User: How can an antibody grip a surface where acidic side chains mingle with arginines and greasy patches? The target is a toxin-antitoxin system TumE family protein from Oculatella sp. LEGE 06141.

Target sequence: MLDGEIGCLGGLVIRVEKLIRIVSQDPQEPLVQTEWYAYNASLRNNHNIFRYDNQDEDFNFRLGHADPHHKHTFDWCTGNELSESPLWVGAEKWPTLGDVLHELEDWYWKHKELLSNPEDYPELDLR

Starting antibody Fv: VH: EVKLLESGPGLVAPSESLSITCTISGFSLTYHGVSWIRQPPGKGLEWLGVIKYYGNTAFNSLFKSRLSITRDNSKSQVFLEMDSLQTDDTAMYYCAKSQSPMGLPYWGQGTSVTVSS VL: EIVMTQSPKFMSTSIGDRVNITCKATQNVTNRLTWYQQKPGQSPQALIFLASKRHTGVPARFTGSGSGTDFTLTINNVKSEDLADYFCLQGRGPPKTFGSGTKLEIK

Folding the sequences together gives this model.
Amino acid sequence: MLDGEIGCLGGLVIRVEKLIRIVSQDPQEPLVQTEWYAYNASLRNNHNIFRYDNQDEDFNFRLGHADPHHKHTFDWCTGNELSESPLWVGAEKWPTLGDVLHELEDWYWKHKELLSNPEDYPELDLR
Amino acid sequence: EVKLLESGPGLVAPSESLSITCTISGFSLTYHGVSWIRQPPGKGLEWLGVIKYYGNTAFNSLFKSRLSITRDNSKSQVFLEMDSLQTDDTAMYYCAKSQSPMGLPYWGQGTSVTVSS
Amino acid sequence: EIVMTQSPKFMSTSIGDRVNITCKATQNVTNRLTWYQQKPGQSPQALIFLASKRHTGVPARFTGSGSGTDFTLTINNVKSEDLADYFCLQGRGPPKTFGSGTKLEIK
């Protein structure tokens, strides 16, 4: 289980939870597969912005989706999930962590002037 | 370290409502949900419901008409409300961190609720 | 609703024995099955998740197996501190449902 946070500009945070399995029998070139993930973008200690995960089977059980890869979207001012959420992303299109970082960076530049601390840098890991 | 602590009324009269507060530390309701479970004296565990990290709830169908689960993320608190209590609602009530796919990895100590006139 | 049936309901065993506790589901729950231990007077504690993975701090003598509808918790080399009730929980479908429980006593 991998678990951690990535601090981003403007007091934005990505929380990462990831369970991986080693599936290669070649110890010099190991292949890994992600069994479970959650990439959760939020304001630090505050409202969610978006999240990608494959953790909740409830949508698959009730809604008949082929797999549990979903995107959750939120009203970042209120913390309420948007009415179109969750969106089924599918096993062929779920993002890498790098894709999620890029998406949050795009979100930051779009909303920079609405943030209370838009110039805030993470104090610990990115300097 | 993850901690959950239930706080409830102890004694409730029949037909009245129950309110229990779960106070958490060591994780954020922004990232993980909380489930409620009860255990009648000398009996097994009954899953009551959950509030998920995105704020949606799901309930055991036997209790759905009587249950409400809400939260306050800024206070790290989750609230269980149950209406129209009867004597067979007497139980130990637990809150637990709900963390799919790991299930319920951390539980509170529980709070005893007795329904009696 | 997915019903979980545990067996046996009650078991008495000796220190050093091997114990099997089973859960059967009325519907396929994939590997979304967790096991819990509840010692007398305590709240439940997590043992196994995803049918076979041990939680942190759980001794290696506890193992889980199975998938789909049939699941087993095995306790190897039973110790006196294993006196407890054991429960499974399916995590696939709403509502989540516990098994009926197994009481383990040590002779």

Expert: It has to cover nonpolar surface while giving buried polar groups partners to replace water. Every structure and outcome here is a computational prediction for the interface, not a measurement. Numbering runs sequentially along each chain.

User: What does heavy-chain Y54N + light-chain K53R do?

Expert: Heavy-chain Tyr54 rests against target Phe74 and Glu81, and light-chain Lys53 against target Leu19. The mutant is a better predicted binder and becomes the current lead. Asn54 keeps Phe74 and hydrogen-bonds to Glu81. Arg53 keeps Leu19 and, despite nearing target Arg21, adds a salt bridge to target Glu35 and a hydrogen bond to target Ile20's backbone. Either mutation's new polar links could be responsible.

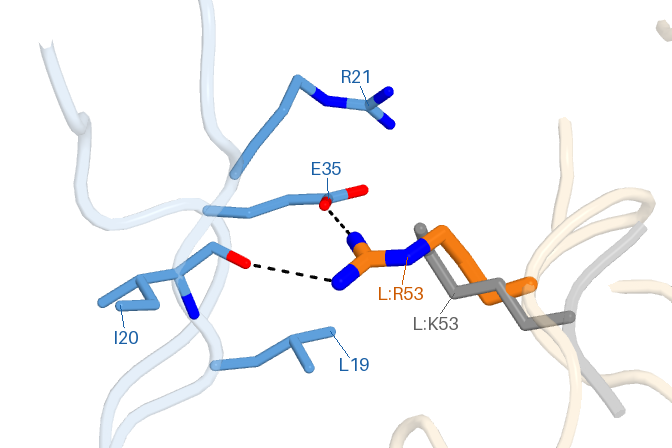
Light-chain K53R, old side chain gray and new orange, with target Leu19, Ile20, Arg21 and Glu35 in blue. These views use one predicted model apiece and draw its polar contacts as dashes; the text counts only contacts that most of the models share.

User: And heavy-chain S100G?

Expert: Ser100 lies against target Gln55. Predicted binding is about unchanged, so the lead stays. Glycine only grazes target Gln55 and Glu57, suggesting that the serine contributes little.

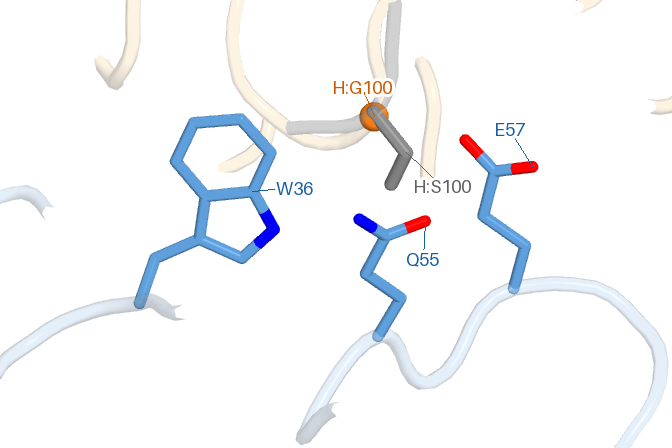
Heavy-chain S100G with target Trp36, Gln55 and Glu57.

User: What about heavy-chain K52H + Y53N?

Expert: Lys52 brushes target Glu57, while Tyr53 presses against target Arg51 and Phe74 and hydrogen-bonds to target His72. This mutant is a far poorer predicted binder and is dropped. His52 finds no lasting partner, and Asn53 only skims target Asn40, Asn48 and Arg51. Losing the ring is the likeliest cause, though neither mutation is isolated.

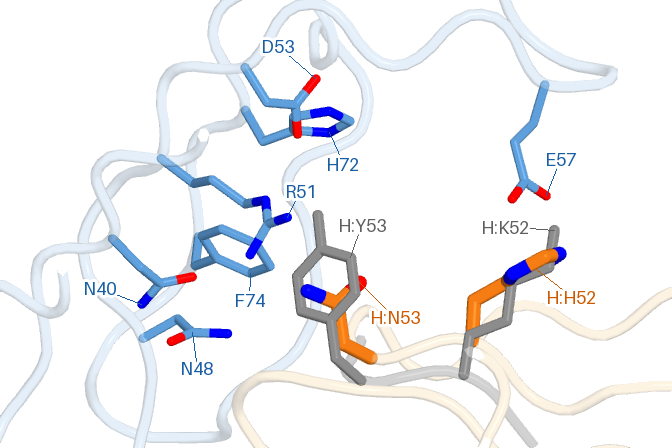
Heavy-chain K52H + Y53N with target Arg51, Glu57, His72 and Phe74.

User: Heavy-chain H32I + P101M + light-chain R53N?

Expert: Heavy-chain His32 hydrogen-bonds to target Glu17, Pro101 meets target Trp36, and light-chain Arg53 holds target Leu19, Ile20 and Glu35. The combination is expected to hurt and is discarded. Met101 keeps Trp36 and adds target Gln55, but Ile32 cannot hydrogen-bond through its side chain and Asn53 loses its hold. The lost polar links probably outweigh the added packing.

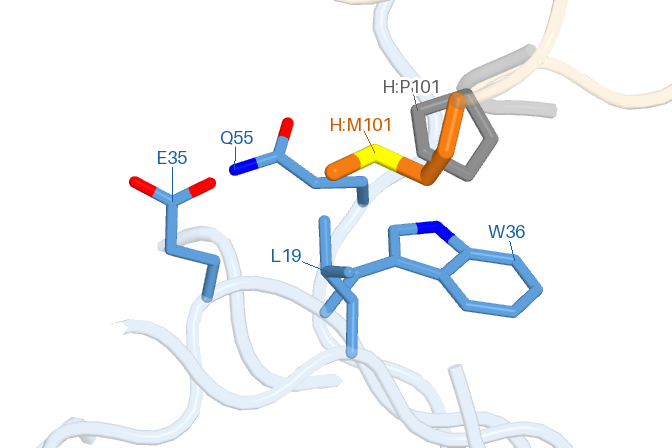
Heavy-chain P101M with target Trp36 and Gln55.

User: How does heavy-chain P101W + light-chain R32L fare?

Expert: Pro101 sits against target Trp36, and Arg32 just reaches target Asp56. Predicted binding holds level, leaving the lead in place. Trp101 contacts target Trp36 and Gln55, and Leu32 still grazes Asp56. Elsewhere the light chain loses contacts with target Leu19 and Ile20, perhaps cancelling any gain.

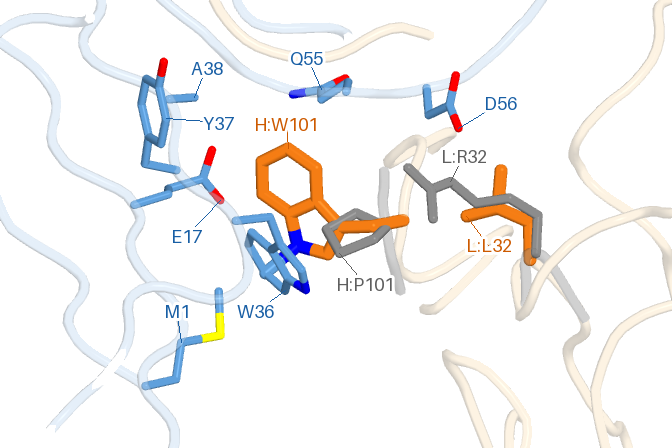
Heavy-chain P101W + light-chain R32L with target Trp36, Gln55 and Asp56.

User: And heavy-chain Y53F + light-chain T30E?

Expert: Tyr53 lies against target Arg51 and Phe74 and hydrogen-bonds to target His72; Thr30 has no consistent partner. The pair is expected to help and is carried forward. Phe53 nestles against all three residues, so the hydroxyl appears dispensable. Glu30 lands near the similarly charged target Asp56, which offers no obvious benefit, but the two effects cannot be separated.

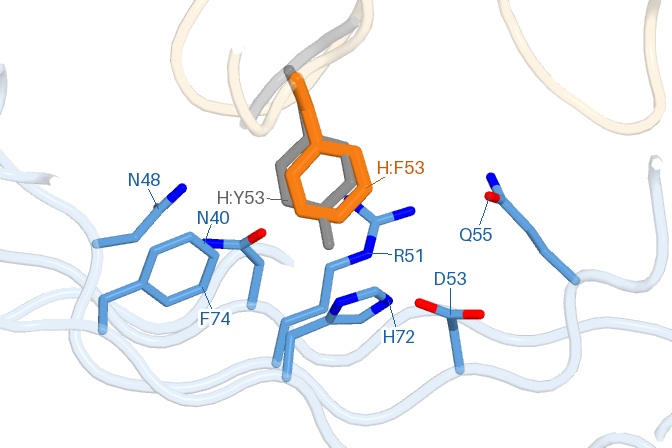
Heavy-chain Y53F with target Arg51, His72 and Phe74.

User: Heavy-chain S100N + light-chain R92G?

Expert: Ser100 touches target Gln55, while Arg92 contacts target Phe59 and hydrogen-bonds to target Asp56's backbone. The mutant is a comparable predicted binder and is not adopted. Asn100 adds a backbone hydrogen bond to Gln55, possibly offsetting the loss of both arginine contacts.

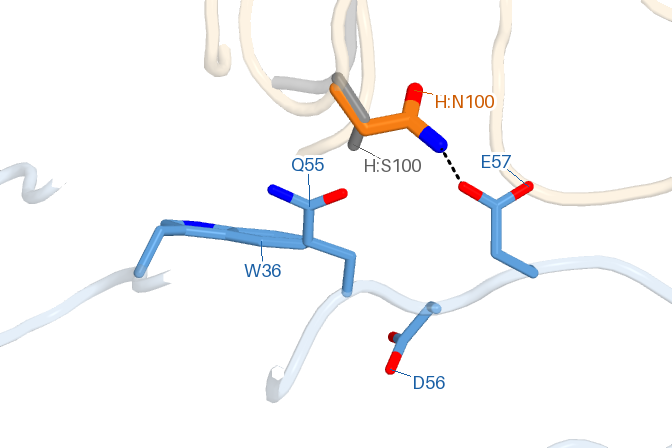
Heavy-chain S100N with target Gln55, Asp56 and Glu57.

User: What does heavy-chain F53M do alone?

Expert: Phe53 fits against target Arg51, His72 and Phe74. Methionine gives a poorer predicted binder, so phenylalanine stays. Met53 reaches the same residues, suggesting that a flat, rigid ring suits this patch better than a flexible chain.

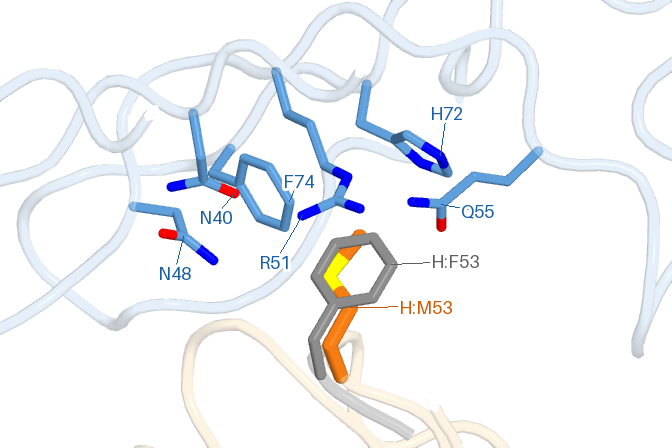
Heavy-chain F53M with target Arg51, His72 and Phe74.

User: Heavy-chain N54Y + light-chain V29I + R53K?

Expert: Asn54 engages target Phe74 and Glu81, Val29 has no regular contact, and Arg53 engages target Leu19 and Glu35. These mutations are expected to hurt and are set aside. Lys53 keeps both partners and Ile29 gains none. Tyr54 trades the Glu81 hydrogen bond for one to target Asp58 and packs more widely. The contacts don't readily explain the decline, though it mirrors the earlier gain from the opposite swaps.

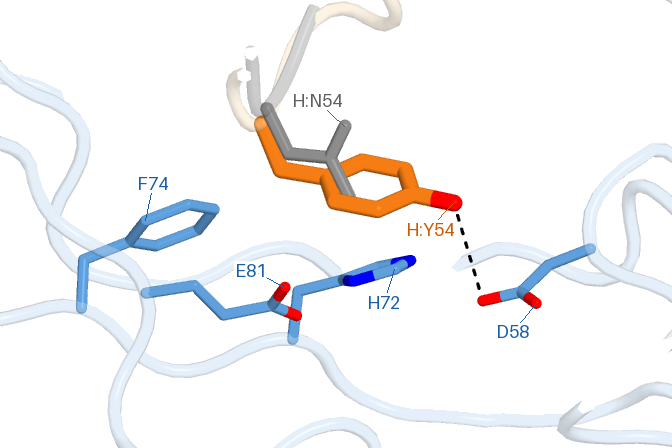
Heavy-chain N54Y with target Asp58, His72, Phe74 and Glu81.

User: What about heavy-chain H32Y?

Expert: His32 hydrogen-bonds to target Glu17. Little change in binding is expected, and the lead stands. Tyr32 preserves that bond and adds one to target Arg15, so a larger polar ring seems tolerated without being rewarded.

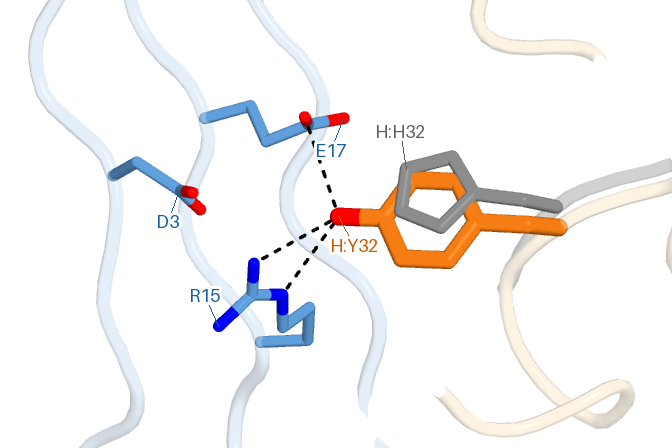
Heavy-chain H32Y with target Asp3, Arg15 and Glu17.

User: Heavy-chain N54K + S100N + light-chain R32S?

Expert: Asn54 hydrogen-bonds to target Glu81, and Ser100 meets target Gln55. In the current lead, Arg32 touches target Trp36 and forms a salt bridge with target Asp56. The mutant is a poorer predicted binder and is dropped. Lys54 forms a salt bridge with Glu81 and Asn100 hydrogen-bonds to Gln55, but Ser32 disengages. Losing the arginine, or accommodating the long lysine, may be the cost.

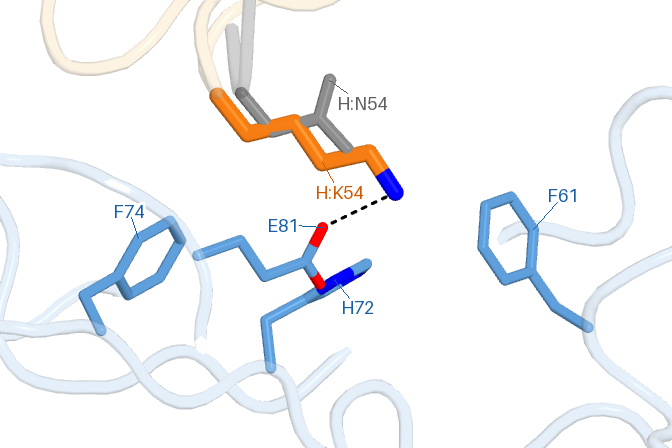
Heavy-chain N54K with target His72, Phe74 and Glu81.

User: And heavy-chain Y31S + F53A + light-chain S52K?

Expert: Tyr31 leans on target Arg15 and Asn40, hydrogen-bonding to target Ser42 and, through its backbone, target Arg51. Phe53 covers target Arg51, His72 and Phe74; Ser52 has no stable partner. This far poorer predicted binder is rejected. Its placement on the target is too uncertain to assign contacts, but removing both rings plausibly strips away the interface's core.

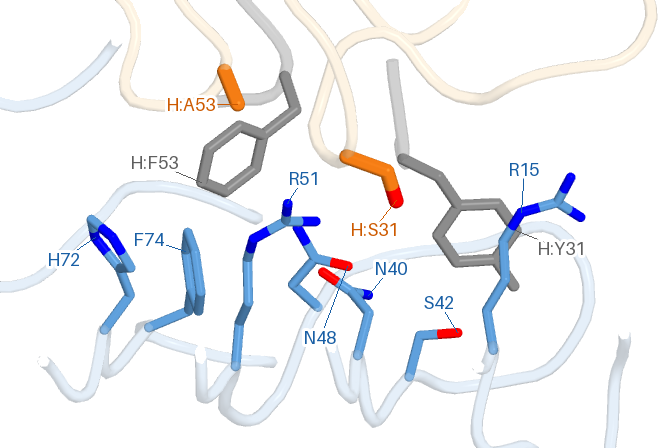
Heavy-chain Y31S + F53A with target Arg15, Asn40, Arg51 and Phe74.

User: Heavy-chain S100D?

Expert: Ser100 rests on target Gln55. The mutation is predicted to be roughly neutral and is not kept. Asp100 also touches target Glu57, where charge repulsion may offset the extra contact.

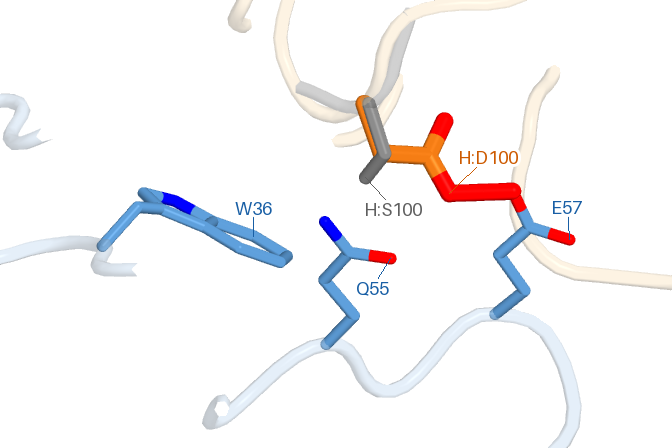
Heavy-chain S100D with target Trp36, Gln55 and Glu57.

User: How about heavy-chain H32N + S100G + M102L?

Expert: The old residues contact target Glu17, Gln55 and Met1, respectively. The mutant is a better predicted binder and takes the lead. Asn32 retains the Glu17 hydrogen bond, Gly100 only brushes the target, and Leu102 keeps Met1. Heavy-chain Gln99 gains a hydrogen bond to target Asp3. Since S100G alone is neutral in an earlier lead, the benefit may come from the other mutations or their combination.

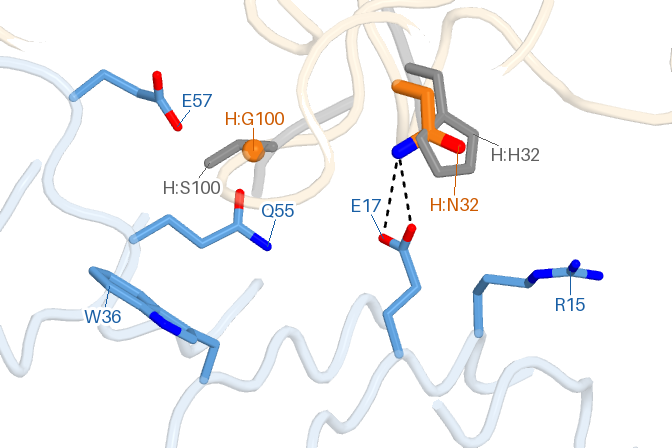
Heavy-chain H32N + S100G with target Glu17, Gln55 and Glu57.

User: And heavy-chain K52Y?

Expert: Lys52 has no persistent contact in the current lead. The mutation is expected to help and is kept. Tyr52 merely grazes target Gln55, while heavy-chain Gln99 now meets target Trp36. These contacts explain little, and the effect may be indirect.

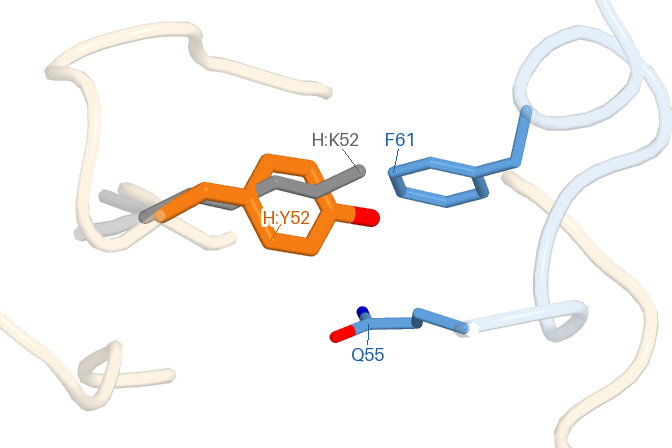
Heavy-chain K52Y with target Gln55 and Phe61.

User: Which design is best overall?

Expert: The current lead, a far better predicted binder than the start, carries heavy-chain H32N + K52Y + Y53F + Y54N + S100G + M102L and light-chain T30E + K53R.

Its sequence: VH: EVKLLESGPGLVAPSESLSITCTISGFSLTYNGVSWIRQPPGKGLEWLGVIYFNGNTAFNSLFKSRLSITRDNSKSQVFLEMDSLQTDDTAMYYCAKSQGPLGLPYWGQGTSVTVSS VL: EIVMTQSPKFMSTSIGDRVNITCKATQNVENRLTWYQQKPGQSPQALIFLASRRHTGVPARFTGSGSGTDFTLTINNVKSEDLADYFCLQGRGPPKTFGSGTKLEIK

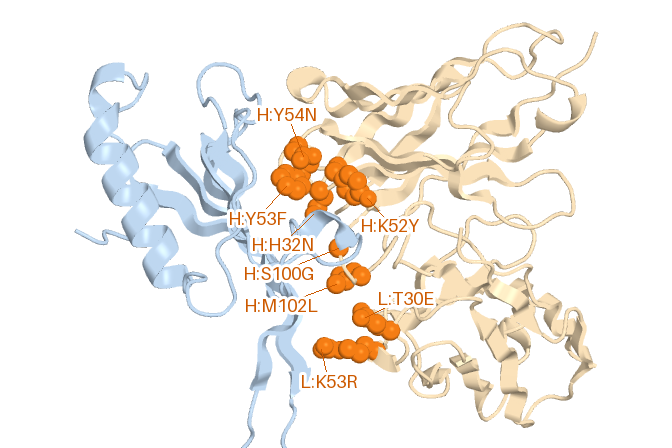
The final complex, target pale blue and binder pale orange, with side chains that differ from the start as orange spheres.

User: What does this target want from a binder?

Expert: The predictions favor an aromatic ring at heavy-chain 53 against target Arg51, His72 and Phe74, probably supported by heavy-chain Tyr31 against target Arg15 and Asn40. At heavy-chain 52, they prefer tyrosine to lysine.

Largely from combined mutations, they also favor a hydrogen-bond donor at heavy-chain 32 for target Glu17, asparagine at heavy-chain 54 for target Glu81, and light-chain Arg53 and Arg32 for target Glu35 and Asp56. Nonpolar heavy-chain residues 101 and 102 cover target Trp36 and Met1, while heavy-chain 100 tolerates several small residues.

Avoid replacing the central rings with small or flexible side chains, shortening those two arginines, or assuming that more contacts mean stronger predicted binding.